# Shaping a nanobody against a DUF479 protein

The starting design is a 125-residue nanobody modelled against helices and loops of a DUF479 domain-containing protein from Cytophagales.

Target: MNFLAHLYLSGSNPQVQLGNFIGDFVRGKDLADRYHPDIVKGIQLHRIIDEFTDSHAIVKQSKERLRPKYRHYAPVIMDIYYDHFLAINWHLYHPDLLPDYAEQCYAMVLSNEAILPEQVKWMMPHMVKGNWLVNYARIEGIEKVLGGMARRSKFDSKMNEAGAELVQYHNEFNREFQSFFPLLKAEADKFLANH

Starting nanobody: EVQLQASGGGFVQPGGSLRLSCAASGYTGGIIIMGWFRQAPGKEREFVSAITTRGSPDTYYADSVKGRFTISRDNSKNTVYLQMNSLRAEDTATYYCAPLLTYGGGDSGDDYDYWGQGTQVTVSS

Predicted starting complex, target first:
């Protein structure tokens, strides 16, 4: 899952949302020494979401469709695709409109600049200007993300071409997402209830 | 910044074995995939193996090394290993590790290039 799903699955606590949002940029150990307990919970939830997603049979079915062409990039591409399907189905999952939710999330992250990893500080102006969370709902927005990842990758990923498979198999990926995401939501809710 | 250190190279006879290590330091949280590449003199860099760093490990191999090389990880040490068995002369190369990092969006994201230092593997006939 990518930024939109991680924010959504954190619930309404801004510190849990922040921890989940930055989770890819936070190193290893002794998190409690560096972060508020609810931020630590969000970082832990980030890791749980990724583990559940990357090992799930439904997600494996989606990845196997991409594996012949994209090989080890298939998991990365699926993370981007699933945020697309969360964005286009947003009205099923959240009462606020996606643009309003995105603006609240941008403001929350920017108000915590002092504790953001340097990579996140650099990223945030671009994310806000490009309105990434809203543009996940558009094929062109997904193509921009995949193109950017392909340009930065040291591997010959072909990810800049993966918009074609998103369009070609849009119905199949959407059905797989809609079957999977409620199971992921339940796993995230279980973690939040117990911690 | 993330820093990668490949090590464990050396000189071996055909049929021998080596174990390479790639240790990551600095900001390692964004690494999704760790990959091994190799480059022989005068040739293009080629893919060898990769492993996912999240969830259950998924492993990938070039056809030329499948069955002989095994990739593994130790996430507690931010380290990836390449066990190379049944080495052949054509495996002689400088071996590099490289990360794939997460991006948050399209044209605007991190522009990092973390090839790290390579380690020489020489298989002498």
């Amino acid at each position: 899952m990518n930024f939109l799903a991680h924010l959504y699955l954190s619930g309404s606590n801004p510190q849990v949302q922040l921890g989940n949002f930055i989770g890819d940029f936070v190193r290893g150990k002794d998190l409690a020494d560096r972060y508020h307990p609810d931020i630590v919970k969000g970082i832990q939830l980030h890791r749980i979401i990724d583990e559940f997603t990357d090992s799930h049979a439904i997600v494996k079915q989606s990845k196997e469709r991409l594996r012949p062409k994209y090989r080890h990039y298939a998991p990365v591409i699926m993370d981007i695709y699933y945020d697309h399907f969360l964005a286009i189905n947003w009205h099923l999952y959240h009462p606020d409109l996606l643009p309003d939710y995105a603006e609240q999330c941008y403001a929350m992250v920017l108000s915590n600049e002092a504790i953001l990893p340097e990579q996140v500080k650099w990223m945030m102006p671009h994310m806000v200007k490009g309105n990434w969370l809203v543009n996940y709902a558009r094929i062109e927005g997904i193509e921009k993300v995949l193109g950017g990842m392909a340009r930065r990758s040291k591997f010959d990923s072909k990810m800049n071409e993966a918009g074609a498979e998103l369009v070609q198999y849009h119905n199949e990926f959407n059905r797989e997402f809609q079957s999977f995401f409620p199971l992921l939501k339940a796993e995230a809710d279980k973690f939040l209830a117990n911690h | 910044e993330v820093q990668l250190q490949a090590s464990g190279g050396g000189f071996v006879q055909p049929g021998g074995s080596l174990r390479l290590s790639c240790a990551a330091s600095g900001y390692t949280g964004g690494i999704i995939i760790m990959g091994w590449f190799r480059q022989a003199p005068g040739k293009e860099r080629e893919f060898v193996s990769a492993i996912t760093t999240r969830g259950s490990p998924d492993t990938y191999y070039a056809d030329s090394v499948k069955g002989r090389f095994t990739i593994s990880r130790d996430n507690s040490k931010n380290t990836v290993y390449l066990q190379m068995n049944s080495l052949r002369a054509e495996d002689t190369a400088t071996y590099y590790c490289a990360p794939l990092l997460t991006y948050g969006g399209g044209d605007s994201g991190d522009d990092y290039d973390y090839w790290g230092q390579g380690t020489q593997v020489t298989v002498s006939s």

Numbering runs sequentially along each chain, without an antibody scheme. In the binder's CDR2, R54 forms salt bridges with target D24 and D50, and D58 with target K63 and R67. CDR1 and framework residues gather around target H72, while CDR3 reaches the target's R152–F155 loop. All structures and outcomes here are computed predictions, with no measurement behind them.

## 1. Y103W

Binder Y103, in CDR3, rests against target R152. What happens with a larger tryptophan there?

The substitution is computed to be roughly neutral, and the starting design remains the baseline. The variant's pose is uncertain, so contacts cannot explain the result.

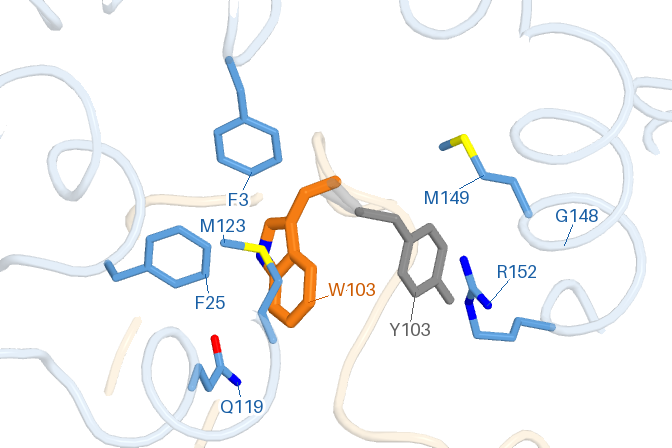
Y103W, with the old side chain gray, the new one orange and target residues, including F25 and R152, blue. Here and below, any dashes link polar atoms that lie close in one sampled model; a bond that most other predictions lack is treated as absent in the text.

## 2. R54W

Binder R54 pairs with target D24 and D50 and lies against target D54. How does tryptophan fare in its place?

It is computed to be unfavorable and is dropped. No reliable pose emerges, but this acidic patch probably prefers a positive charge to a neutral ring.

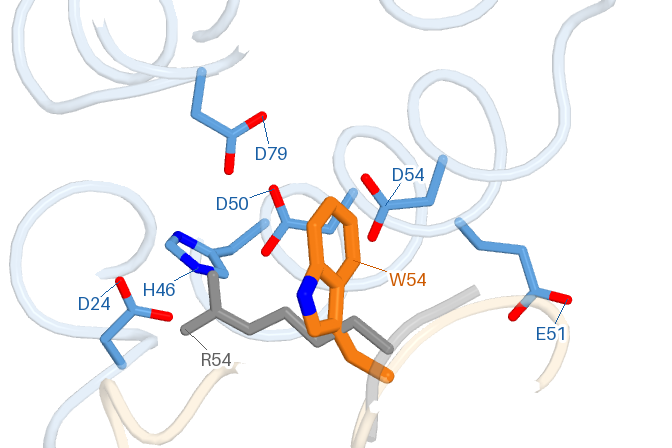
R54W, laid onto the earlier pose near target D24, D50 and D54.

## 3. G105Y and Y112L

In CDR3, G105 grazes target W132, and Y112 grazes target Q119 and R152. What do tyrosine at 105 and leucine at 112 do?

The pair is computed to be strongly favorable and becomes the baseline. Y105 meets target W122, M123 and W132, while L112 lies along target R152–K154, its backbone hydrogen-bonding to K154. The pose shifts: binder I33 gains target Y73 and V76, and binder G30 loses its bond to target D24. Covering hydrophobic surface and fitting the loop more closely may both contribute.

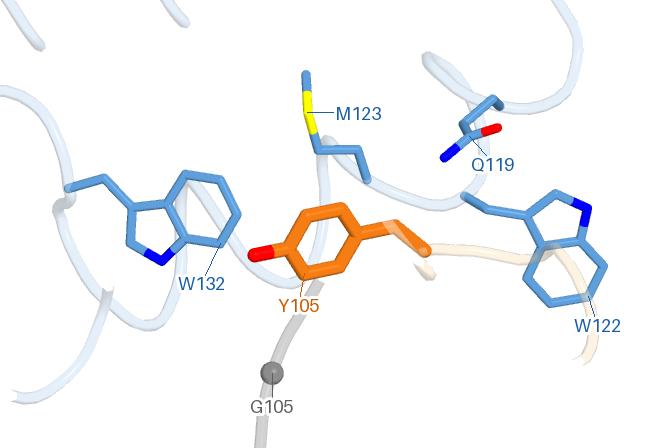
G105Y near target W122, M123 and W132, with the old binder laid onto the new pose.

## 4. G104L and L112E

CDR3's G104 only brushes target R152, while L112 holds target R152–K154. What if they become leucine and glutamate?

This variant is computed to be strongly unfavorable, so the baseline stands. L104 reaches target W122, but E112 finds no stable partner, and binder L100 loses its backbone bond to target K154. A looser hold on the loop is the likely cost, even though glutamate complements the loop's charge.

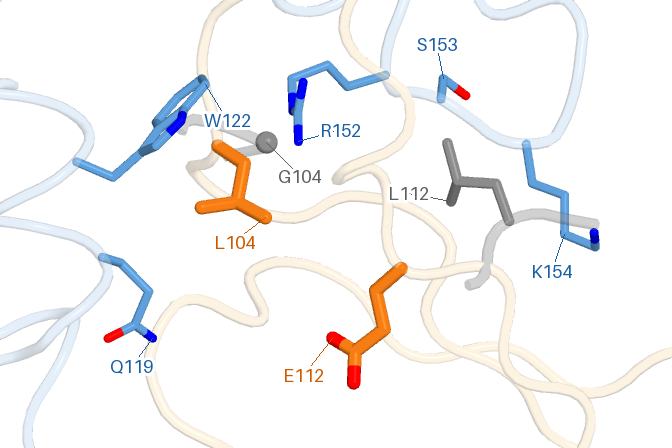
G104L and L112E with target W122, R152, S153 and K154.

## 5. D58I and Y103F

Binder D58 forms salt bridges with target K63 and R67, and binder Y103 now hydrogen-bonds to target D24 and touches F25. How do isoleucine and phenylalanine compare?

Together they are computed to be strongly unfavorable and are discarded. The variant cannot be placed reliably. Both substitutions remove polar groups that had partners, so either could be responsible.

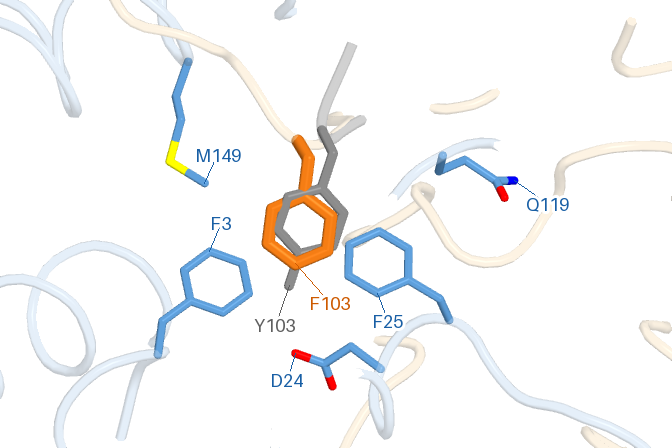
Y103F beside target D24 and F25.

## 6. I33L and S56E

CDR1's I33 sits against target H72, Y73 and V76, while CDR2's S56 hydrogen-bonds with target E51 and D54. What follows from leucine at 33 and glutamate at 56?

The baseline stays, as the pair is computed to be strongly unfavorable. With no dependable pose, the reasons are tentative: glutamate may repel its acidic neighbors, and leucine's different branching may fit poorly.

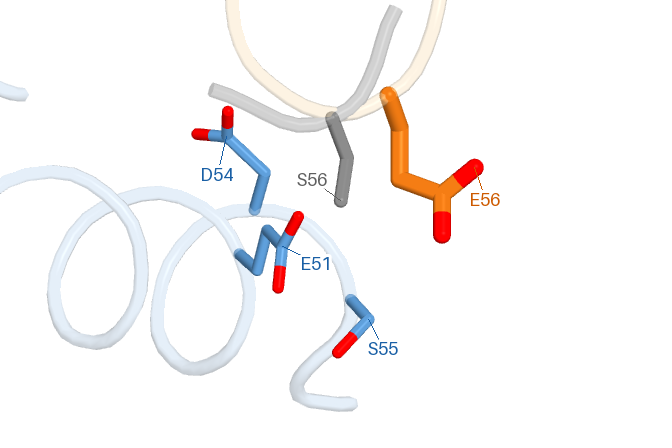
S56E beside target E51, D54 and S55.

## 7. L101K and Y105M

CDR3's L101 nestles among target Y73, V76, M149, R152, S153 and M159, and Y105 covers target W122, M123 and W132. What if they become lysine and methionine?

The combination is computed to be strongly unfavorable and is set aside. Its pose is unresolved, but a charge in a largely hydrophobic pocket is probably costly, and losing the aromatic ring may add to that.

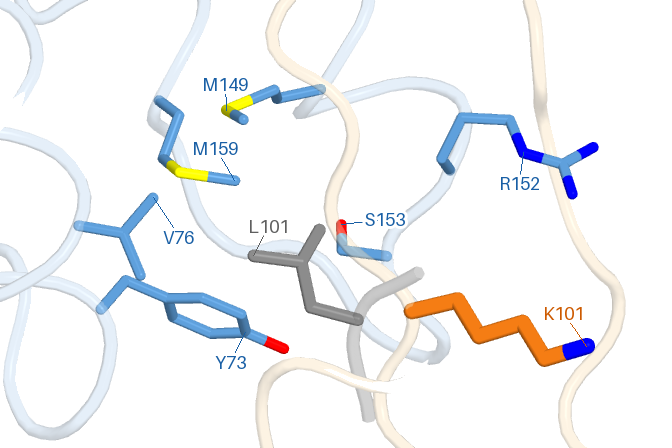
L101K, laid onto the earlier pose among target Y73, V76, M149 and M159.

## 8. Y105R and S108V

Binder Y105 lies on the target's W122–M123–W132 patch, whereas S108, also in CDR3, has no lasting contact. How do arginine at 105 and valine at 108 fare?

They are computed to be unfavorable, and neither is kept. R105 merely skims target W122 and V108 remains unengaged, which points to lost aromatic packing as the likelier cause.

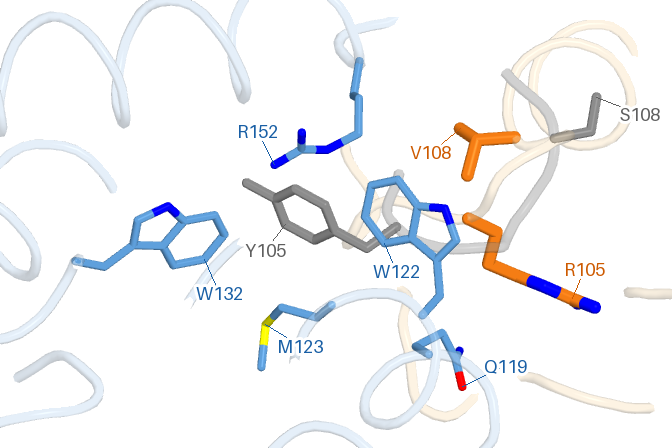
Y105R and S108V with target W122, M123 and W132.

## 9. L101W and Y105G

Binder L101 fills the pocket by target Y73 and M149, and binder Y105 covers the patch around target W132. What comes of tryptophan at 101 with glycine back at 105?

The variant is computed to be strongly unfavorable, leaving the baseline unchanged. The pose shifts, W101 keeps the pocket contacts except target Y73, and G105 holds nothing steadily. Crowding, the uncovered patch or both could explain it.

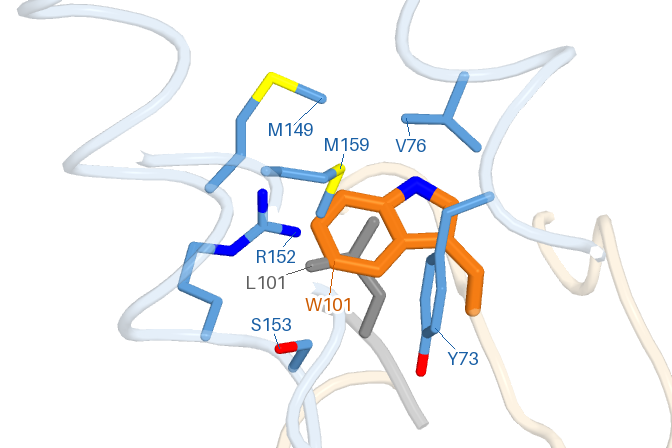
L101W among target Y73, V76, M149 and M159.

## 10. L100I

CDR3's L100 touches target F155 and bonds backbone to backbone with target K154. Does switching to its isomer matter?

Isoleucine is computed to be favorable and joins the baseline. It keeps the backbone bond and leans on target H72 and Y73, suggesting that branching nearer the backbone suits this spot. Elsewhere, binder Y27 gains hydrogen bonds to target F25 and Q119, and binder S56 to target E51.

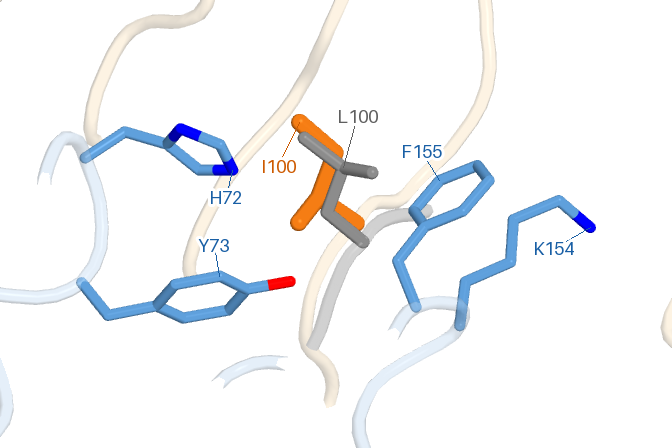
L100I among target H72, Y73, K154 and F155.

## 11. T102V and S108R

In CDR3, T102 scarcely reaches target R152, and S108 has no regular partner. What do valine at 102 and arginine at 108 change?

The pair is computed to be favorable and is carried forward. V102 rests on target R152 and bonds backbone to backbone with it, while R108 hydrogen-bonds to the backbone of target S153 and K154. Binder I100 and D107 also gain bonds to this loop, though binder Y27 loses its recent ones. The richer network around the loop probably explains the gain, but the two substitutions' shares cannot be separated.

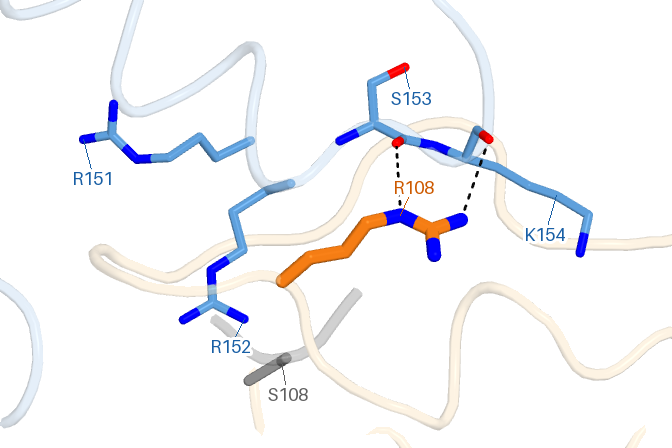
S108R beside target R152, S153 and K154.

## 12. I100M and D107L

Binder I100 now touches target H72, Y73 and F155, and CDR3's D107 bonds through its backbone to target R152. What if they become methionine and leucine?

This is computed to be strongly unfavorable, so the baseline holds. Of those target rings, M100 retains only H72. L107 just brushes target Q119 and W122, and binder R108 loses its bond to target S153. Poorer packing and a frayed loop network may both matter.

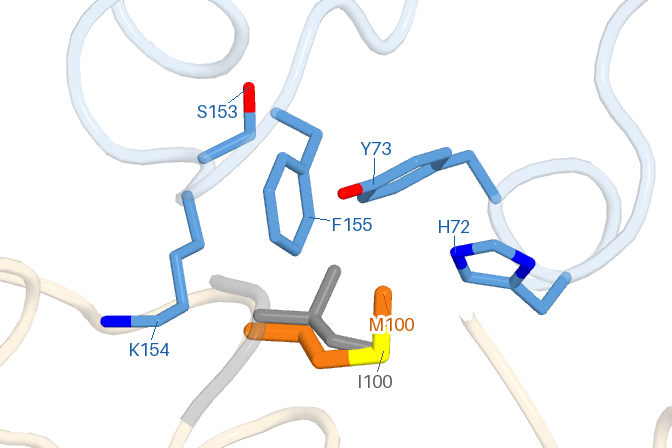
I100M among target H72, Y73 and F155.

## 13. I100L

Binder I100 sits among target H72, Y73 and F155, its backbone bonded to target S153 and K154. With its neighbors changed, how does the original leucine compare?

The reversal is computed to be unfavorable, and isoleucine stays. L100 keeps target F155 and K154 and gains a backbone bond to Y73, but no longer packs against H72 or Y73. Both it and binder R108 lack the bond to target S153. Side-chain shape again seems to matter.

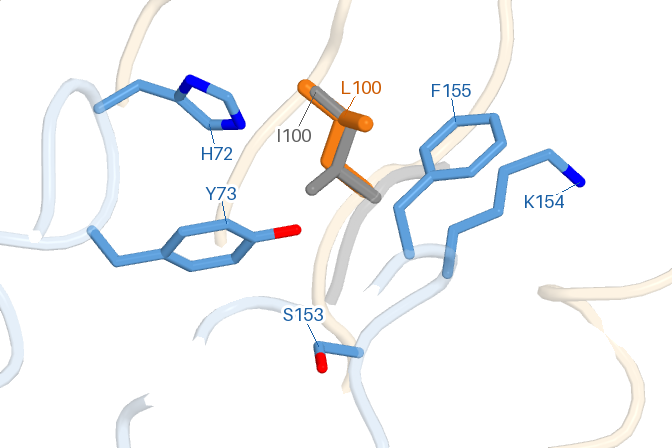
I100L near target H72, Y73, S153 and F155.

## 14. T59E

CDR2's T59 makes no persistent contact with the target. What does a negative charge do here?

The substitution is computed to be about neutral and is not adopted. E59 also stays clear of the target, which probably explains the indifference.

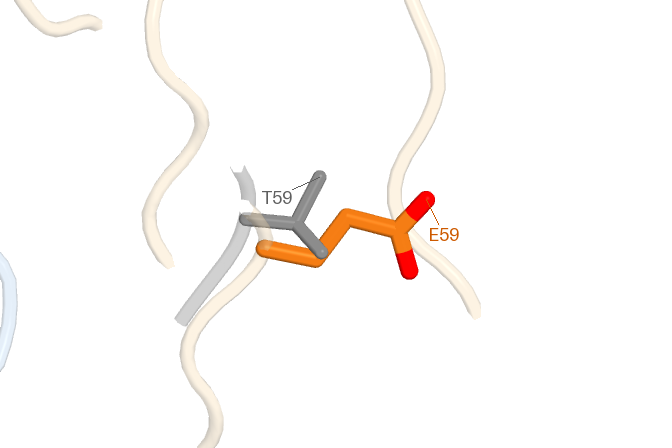
T59E, with no target residue close enough to draw.

## 15. S56Y and Y103N

Binder S56 touches and hydrogen-bonds to target D54, and binder Y103 rests on target F25. How do tyrosine at 56 and asparagine at 103 fare?

They are computed to be strongly unfavorable and are left out. Both positions keep their partners, and Y56 adds target E51 and S55, so local contacts do not explain the drop. CDR3 may be disturbed: its D107 and R108 lose bonds to target R152 and S153, although its G104 gains one to R152.

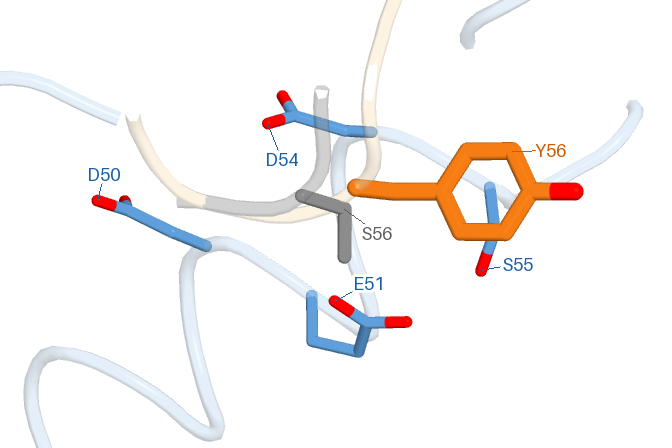
S56Y beside target E51, D54 and S55.

## What does this target want from a binder?

The best design carries L100I, T102V, G105Y, S108R and Y112L, a set computed to be strongly favorable relative to the start.

Final nanobody: EVQLQASGGGFVQPGGSLRLSCAASGYTGGIIIMGWFRQAPGKEREFVSAITTRGSPDTYYADSVKGRFTISRDNSKNTVYLQMNSLRAEDTATYYCAPILVYGYGDRGDDLDYWGQGTQVTVSS

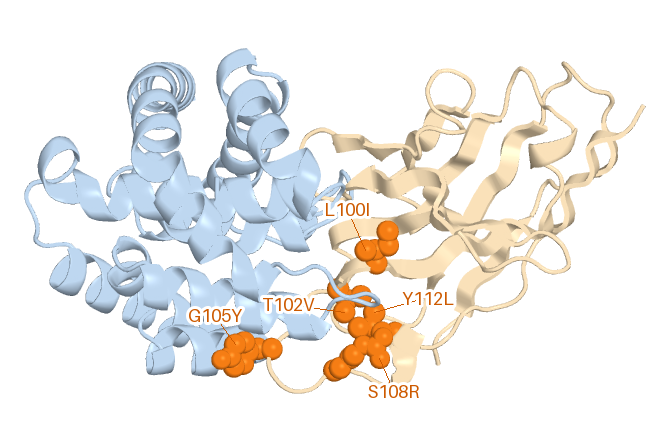
The final complex, with the target pale blue, the binder pale orange and side chains that differ from the start as orange spheres.

The predictions favor a CDR3 that follows the target's R152–F155 loop, with backbone hydrogen bonds from binder positions 100, 102, 107 and 112 and an arginine at 108 reaching the loop's backbone. They favor aliphatic binder side chains there: isoleucine at 100 against target H72 and Y73, leucine at 101 in the hydrophobic pocket, valine at 102 and leucine at 112. Aromatic rings at binder 103 and 105 cover target F25 and W132. In CDR2, the favored design matches charges, with R54 facing target D24 and D79, and D58 facing target K63 and R67.

The predictions argue against removing those charges, charging binder 101 or 112, enlarging 56 or 101, or giving up the ring at 105. Of these preferences, only those at 54 and 100 rest on single substitutions; the others are inferred from pairs.